The binder covered a helical surface on a GSKIP domain-containing protein from Symbiodiniaceae, where aliphatic and aromatic side chains lay among polar and charged ones. It was a nanobody of 124 residues, numbered here sequentially along the chain and not by an antibody scheme. Every structure and every effect on binding described below was computed by a model, and none was measured.

Target sequence: MLEPRPLAEDLYHYKEHYQDMFHELEIIRAVPGEPTAHFRLVSRLPSRRTVEVLLSESAFHVQKDSQEESTLRDAKFESFEQLLSSLDGAEVFGTRLCDLVSQRLREDAGDAKSEADDADL

Starting nanobody: EVQLVESGGGLVQPGGSLRLSCAASGRISGLYMMGWYRQAPGKGRELVAGIFGETGATGYADSVKGRFTISRDNAKNTLYLQMNSLRPEDTAVYYCAFVTFDSYFGLGNLHAYWGQGTLVTVSS

Backbone model:
């Protein structure tokens, strides 16, 4: 019996749409209907830090961290963005996400009638 | 659904300072970015600075790093841009943006709310 829990879809979505925010996202286990999913995330250079994360309805729960003196092991985050911010540090995360959001907004701008009107002031 | 009201633009001499404000109203929940974009005459709209709701993380365009500071007053739902050491090339219409991330699609489906824009002119 499959319950409508989108955790597996969320992981595939992060892997597809957030790929500029990390080096690699490996899905270890993502079975539709299960209450948890499990993935490994490798940060971009220069850190190249690896974490293993248990995803549930309530949290991204860091299970493992390649950094010897981990500040993230056993930490829980409410969103993928909070996890990324903690992994990479706020300055690096903020710059990367701002750039990605801005790129996406530019790709959509041709169809954005109201935004175009505001820009003509 | 979010409404944005901008203020603080004006004419200023090079080296001067201005503080832009953007009051946000409406339901603010979930994952979002607030930011400042600008559009100079004859150019496209470009990012100036952004700040992320729950994390507080910030990002800046290279051209403004060290001179501009984005901040937010959560109690007032107000976004600020402190602009110091202003240069003629900072002349532009500045827009406040509120960008929501879809709960199911995240960055795959963004929705942006924009303010009306406020003109900043840096000229001697």
């Amino acid at each position: 019996m499959l319950e409508p829990r989108p955790l597996a879809e969320d992981l595939y979505h992060y892997k597809e749409h957030y790929q500029d925010m990390f080096h690699e996202l490996e899905i270890i286990r993502a079975v539709p209907g299960e209450p948890t999913a499990h993935f490994r995330l490798v940060s971009r250079l220069p850190s190249r830090r690896t974490v293993e994360v248990l995803l549930s309805e309530s949290a991204f729960h860091v299970q493992k961290d390649s950094q010897e003196e981990s500040t993230l092991r056993d930490a829980k985050f409410e969103s993928f963005e909070q996890l990324l911010s903690s992994l990479d540090g706020a300055e690096v995360f903020g710059t990367r996400l701002c750039d990605l959001v801005s790129q996406r907004l530019r790709e959509d701008a041709g169809d954005a009638k109201s935004e175009a009107d505001d820009a003509d002031l | 659904e979010v409404q944005l009201v901008e203020s603080g633009g004006g004419l200023v001499q090079p080296g001067g300072s201005l503080r832009l404000s953007c009051a946000a109203s409406g339901r603010i929940s979930g994952l979002y970015m607030m930011g400042w974009y600008r559009q100079a005459p004859g150019k496209g709209r470009e990012l100036v600075a952004g700040i992320f709701g729950e994390t507080g993380a910030t990002g800046y365009a290279d051209s403004v790093k060290g001179r501009f500071t984005i901040s937010r007053d959560n109690a007032k739902n107000t976004l600020y841009l402190q602009m110091n050491s202003l240069r003629p090339e900072d002349t532009a219409v500045y827009y406040c943006a509120f960008v929501t991330f879809d709960s199911y699609f995240g960055l795959g489906n963004l929705h942006a709310y924009w303010g009306q824009g406020t003109l900043v002119t840096v000229s001697s």

In the starting model, the binder's M33 in CDR1, F52 in CDR2 and F101 in CDR3 gathered over a hydrophobic patch formed by target L97, C98 and V101. Further along CDR3, the loop reached target H13, Y18 and R104, while framework residues Y37 and L47 met target S102 and C98, respectively. Each step applied one or two swaps to the best design so far, called the reference, and was judged against it.

The first step combined F52V in CDR2 with L107I in CDR3, and the design ranked lower. Phenylalanine had rested against target G94, L97 and C98, whereas the smaller valine reached only L97. Isoleucine preserved the leucine's packing but lost the backbone hydrogen bond to target R104, and the binder shifted. Thinner hydrophobic coverage was a plausible cause, although the effects of the two swaps could not be separated.

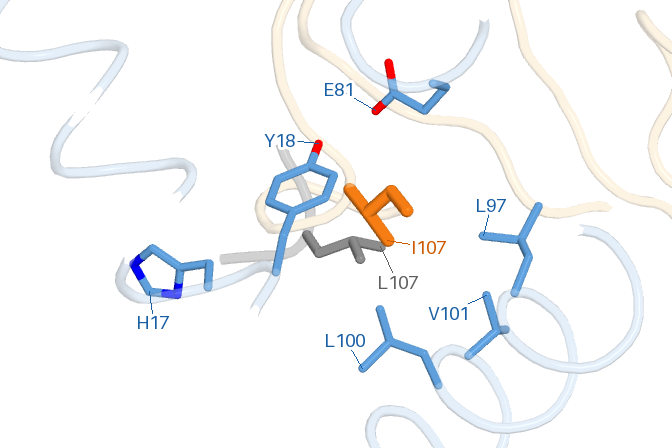
The L107I swap is shown with target H17, Y18, E81, L97, L100 and V101, with the old side chain gray, the new one orange and target residues blue. Throughout, dashed lines are the polar contacts of just the one model drawn; the text goes by what most predictions agree on, which may be fewer bonds.

With H111T in CDR3, predicted binding was improved. Neither histidine nor threonine touched the target consistently, so any effect was probably indirect. Binder F52 left target C98 for E81 and F93, binder G106 lost its backbone hydrogen bond to target H13, and binder L107 came off target L100. These mixed changes did not explain the gain. H111T was carried forward.

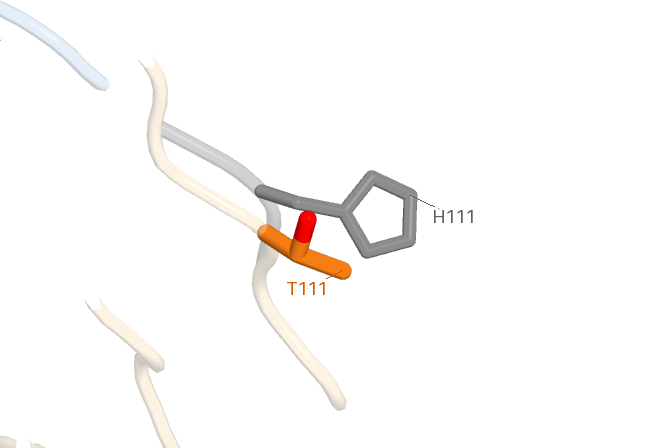
The H111T swap is shown, with no target residue near enough to draw.

Next came F101V in CDR3, and computed binding went down sharply. The aromatic ring had lain against target L97 and V101, but the valine made no lasting contact. Binder F52 moved back from target E81 and F93 to C98, and the hydrogen bond from binder E54 to target Q82 disappeared. A short side chain that branches close to the backbone may have suited this part of the loop poorly.

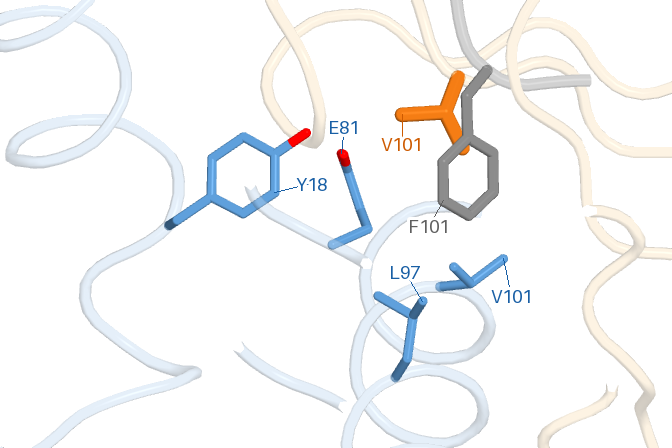
The binder's F101V swap appears beside target Y18, E81, L97 and V101.

The pair S29F/F101M, in CDR1 and CDR3, was superior by the score. Position 29 had no stable target contact before or after, and methionine gave up the phenylalanine's contacts with target L97 and V101, showing that these were dispensable in this setting. The binder settled into a new pose in which its Y32 packed against target E81 and V101 and hydrogen-bonded to E81. Binder F52 lost target E81 and F93, and binder E54 lost its bond to target Q82. Tyrosine offers a hydroxyl to a carboxylate and a ring to nonpolar neighbours, which may have outweighed those losses. Neither swap could be credited alone, and both entered the reference.

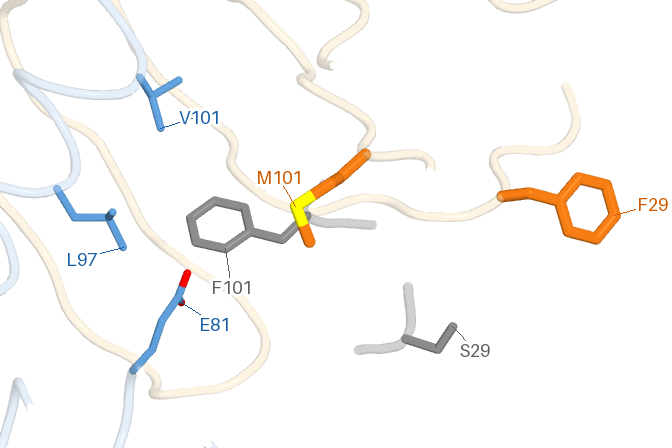
The F101M and S29F swaps are drawn with target E81, L97 and V101.

Predicted affinity decreased greatly with T100Q in CDR3. Neither side chain engaged the target steadily. Binder L107 gained contact with target L97, but binder Y32 lost its hold on target E81 and V101, including the hydrogen bond. The threonine may therefore have supported a loop shape that kept Y32 in place.

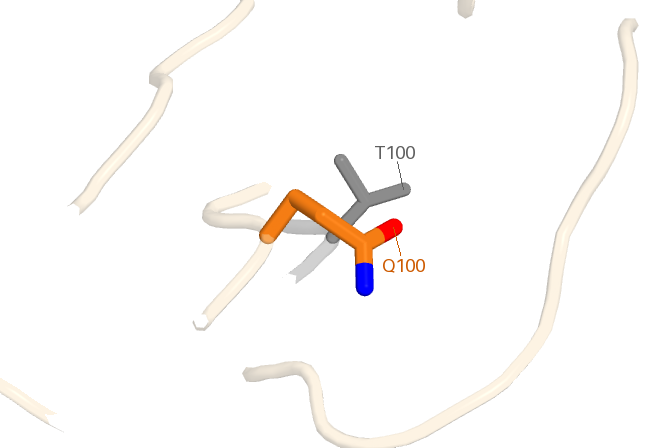
The T100Q swap is shown without target residues, as none lay close enough.

The step G59R/A112M, in CDR2 and CDR3, ranked far lower. The glycine had just grazed target G94, T95 and C98, and the alanine had sat against target L105. Afterwards the model could not place the binder reliably, so no new contacts could be read. Both swaps put long side chains where small residues faced the target, suggesting crowding at one or both sites.

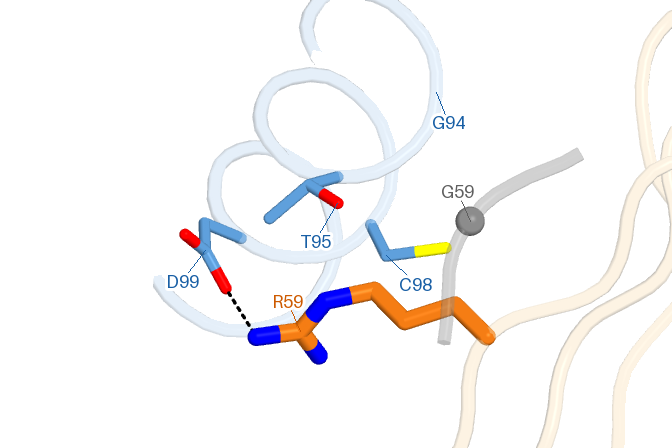
The G59R swap is pictured with target G94, T95, C98 and D99.

F52W/V99I enlarged hydrophobic residues in CDR2 and CDR3, and predicted binding was strongly reduced. Phenylalanine had spanned target L97, C98 and V101, but tryptophan retained only L97. Isoleucine kept the valine's contact with target L105 and added V101, while binder Y32 parted from target E81 and V101. The extra bulk seemed to disturb the fit, though either swap could have been responsible.

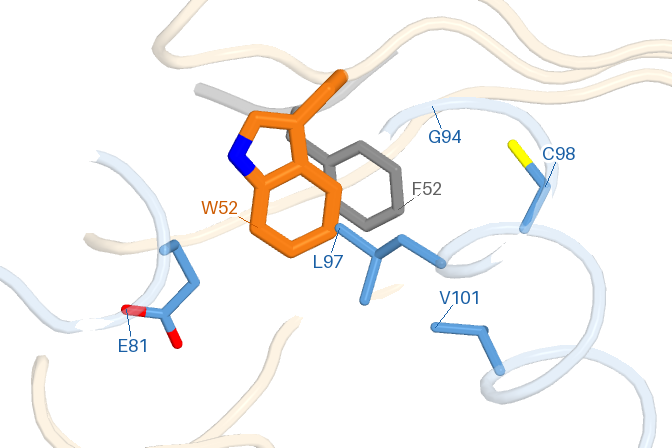
The F52W swap is seen among target E81, G94, L97, C98 and V101.

L110Y in CDR3 was markedly inferior by the score. Leucine had nestled against target V101 and L105, whereas tyrosine touched V101 and R104. Nearby, binder L107 lost its backbone hydrogen bonds to target H13 and Y18, and binder F105 moved from target H13 to R5. The larger, more polar ring apparently fitted the aliphatic surface less well and displaced the adjoining loop.

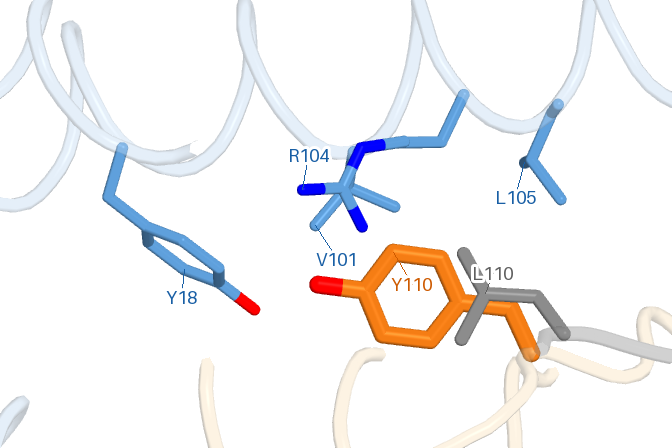
The L110Y swap is shown with target Y18, V101, R104 and L105.

After G59N in CDR2, computed binding went down steeply. In place of the glycine's light touch on target G94, T95 and C98, the model again found no dependable arrangement of the complex. This time the swap stood alone. Together with the arginine result, it suggested that position 59 had little room for a side chain or needed glycine's backbone freedom.

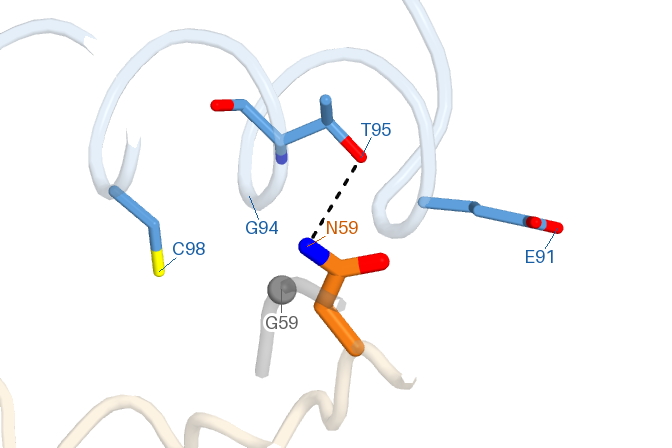
The G59N swap appears with target E91, G94, T95 and C98.

The CDR3 pair F105L/L107H decreased predicted affinity. Binder residue 105 moved from target H13 to Y14. Binder L107 had packed against target Y18, L100 and R104, with backbone hydrogen bonds to H13 and Y18, but histidine lay against target D10 and H13 instead. A polar ring may have been a poor substitute in that largely nonpolar niche, although the swap at 105 could also have contributed.

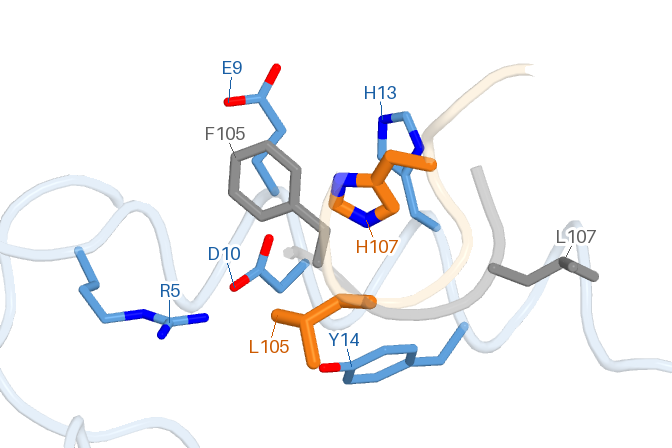
L107H and F105L are drawn with target R5, E9, D10, H13 and Y14, with the old binder laid onto the new pose.

With G108K in CDR3, the design ranked much lower. Lysine, like glycine, only brushed target R104, yet the pose changed and binder Y32 lost its contacts with target E81 and V101. A positive charge near the arginine, or the loss of a flexible backbone, might have driven the movement.

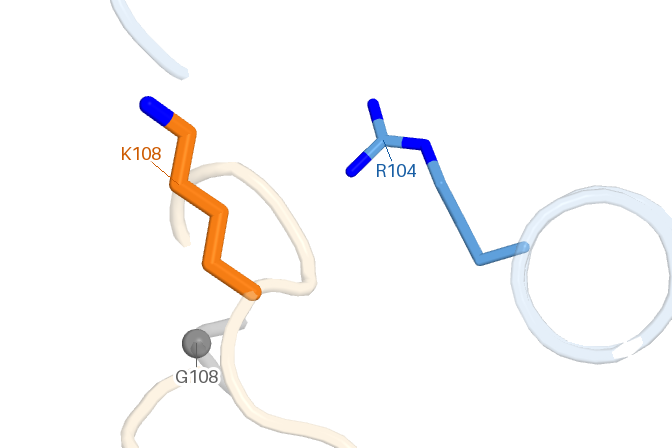
G108K is shown beside target R104, with the old binder superimposed on the new pose.

G53I/G106A replaced glycines in CDR2 and CDR3, and predicted affinity increased. Position 53 remained without a steady target contact, while the faint contacts of position 106 moved from target H13, Y14 and Y18 to H17 and Y18. Binder Y32 lost target V101 but kept E81, and binder L107 lost its backbone hydrogen bond to target H13. The contacts did not account for the gain, though stiffening of either loop was a possibility. Both swaps joined the reference.

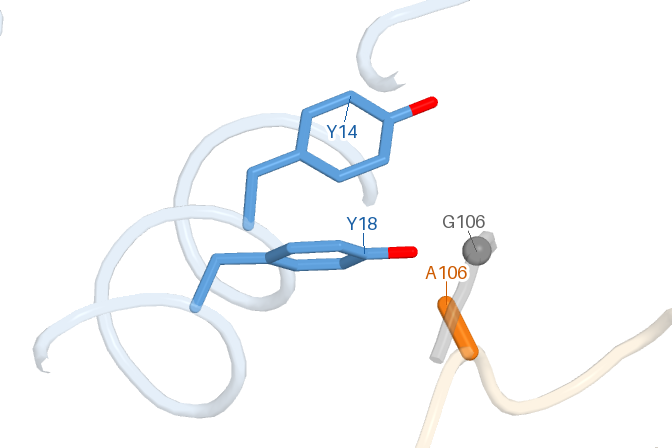
The G106A swap is pictured next to target Y14 and Y18.

F52Y in CDR2 was inferior by the score. With a hydroxyl added, the ring kept target L97 but exchanged C98 and V101 for E81 and F93. New contacts from binder Y32 to target L97 and V101, and from binder M33 to target L97, did not compensate. Like valine and tryptophan, tyrosine failed to reach target C98, suggesting that phenylalanine best matched this patch.

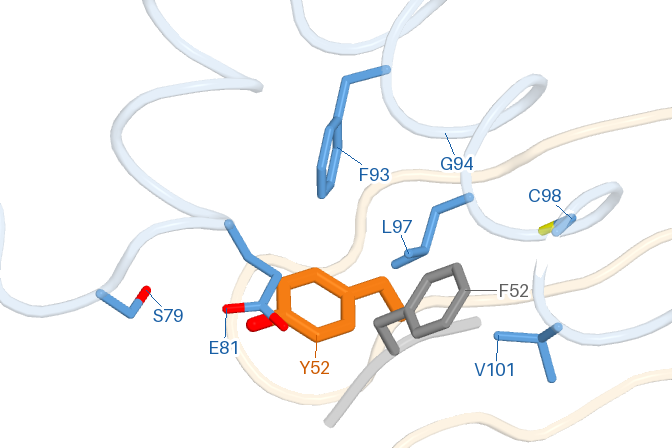
The F52Y swap is seen with target S79, E81, F93, G94, L97, C98 and V101.

Predicted binding was greatly reduced by T100Q/F105I in CDR3. Position 100 still made no steady contact, but binder residue 105 left target H13 for Y18, M21, E81 and F93. Binder Y32 lost target E81, and binder L107 lost target Y18. Gains elsewhere, including a backbone hydrogen bond between binder Y60 and target T95, did not offset this rearrangement. Because T100Q had already been harmful alone, the part played by F105I remained uncertain.

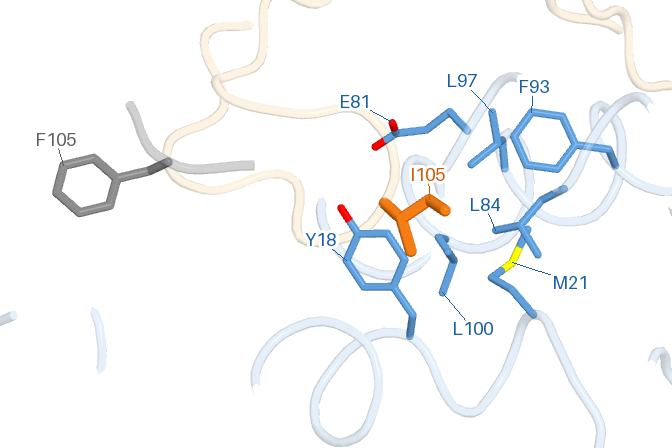
F105I is drawn with target Y18, M21, E81, L84, F93, L97 and L100, with the old binder overlaid on the new pose.

M33L/T55V, in CDR1 and CDR2, left predicted binding essentially unchanged. Leucine took over the methionine's contact with target V101. Valine pressed against target E81, Q82 and F93, which threonine had only skimmed, while binder L110 lost target V101. The gain and loss may have cancelled, and the reference was retained.

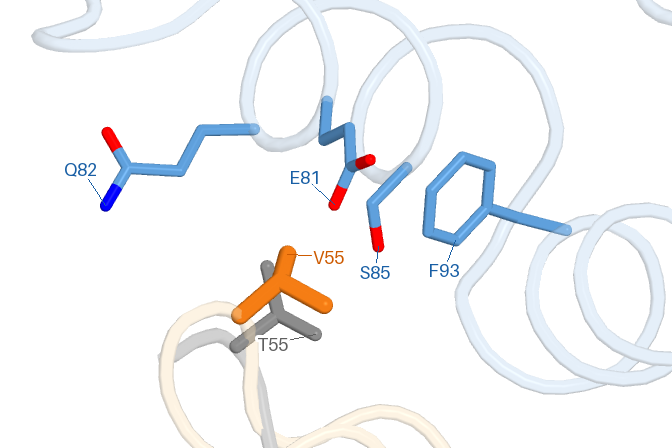
The T55V swap appears with target E81, Q82, S85 and F93.

The best design overall carried S29F/G53I/F101M/G106A/H111T. It ranked far higher than the start, and its interface was predicted with confidence.

Final nanobody: EVQLVESGGGLVQPGGSLRLSCAASGRIFGLYMMGWYRQAPGKGRELVAGIFIETGATGYADSVKGRFTISRDNAKNTLYLQMNSLRPEDTAVYYCAFVTMDSYFALGNLTAYWGQGTLVTVSS

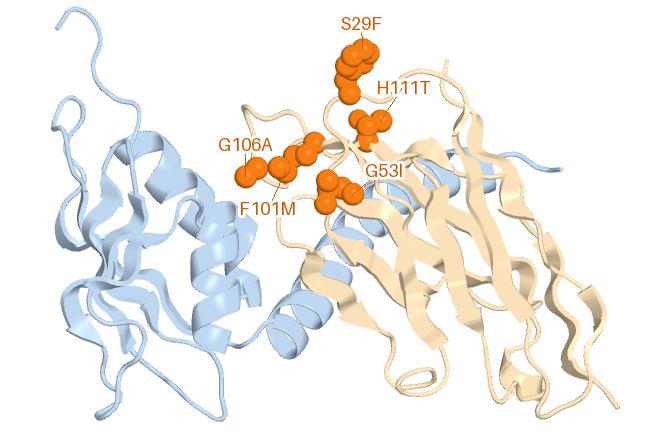
The whole final complex is shown with the target pale blue, the binder pale orange and the side chains that differ from the start as orange spheres.

The predictions favored a binder that covered the target's hydrophobic patch with closely fitting nonpolar side chains: phenylalanine at 52 over target L97, C98 and V101, leucine at 107 against target Y18 and L100, and leucine at 110 beside target V101 and R104. Binder M33, L47, A57, F105 and A112 extended the packing, and the tyrosines at binder positions 32 and 37 supplied hydrogen bonds to target E81 and S102, respectively. None of the retained swaps made a firm target contact when introduced, so their benefit probably came through loop shape and pose.

The predictions also favored keeping glycine at binder positions 59 and 108 and threonine at 100. They disfavored valine at 101, tyrosine at 110, and every design that replaced F52 or L107, although several of those swaps were tried only in pairs. Once the hydrogen bond from binder Y32 to target E81 had formed, each step that broke it came with a large fall in predicted binding.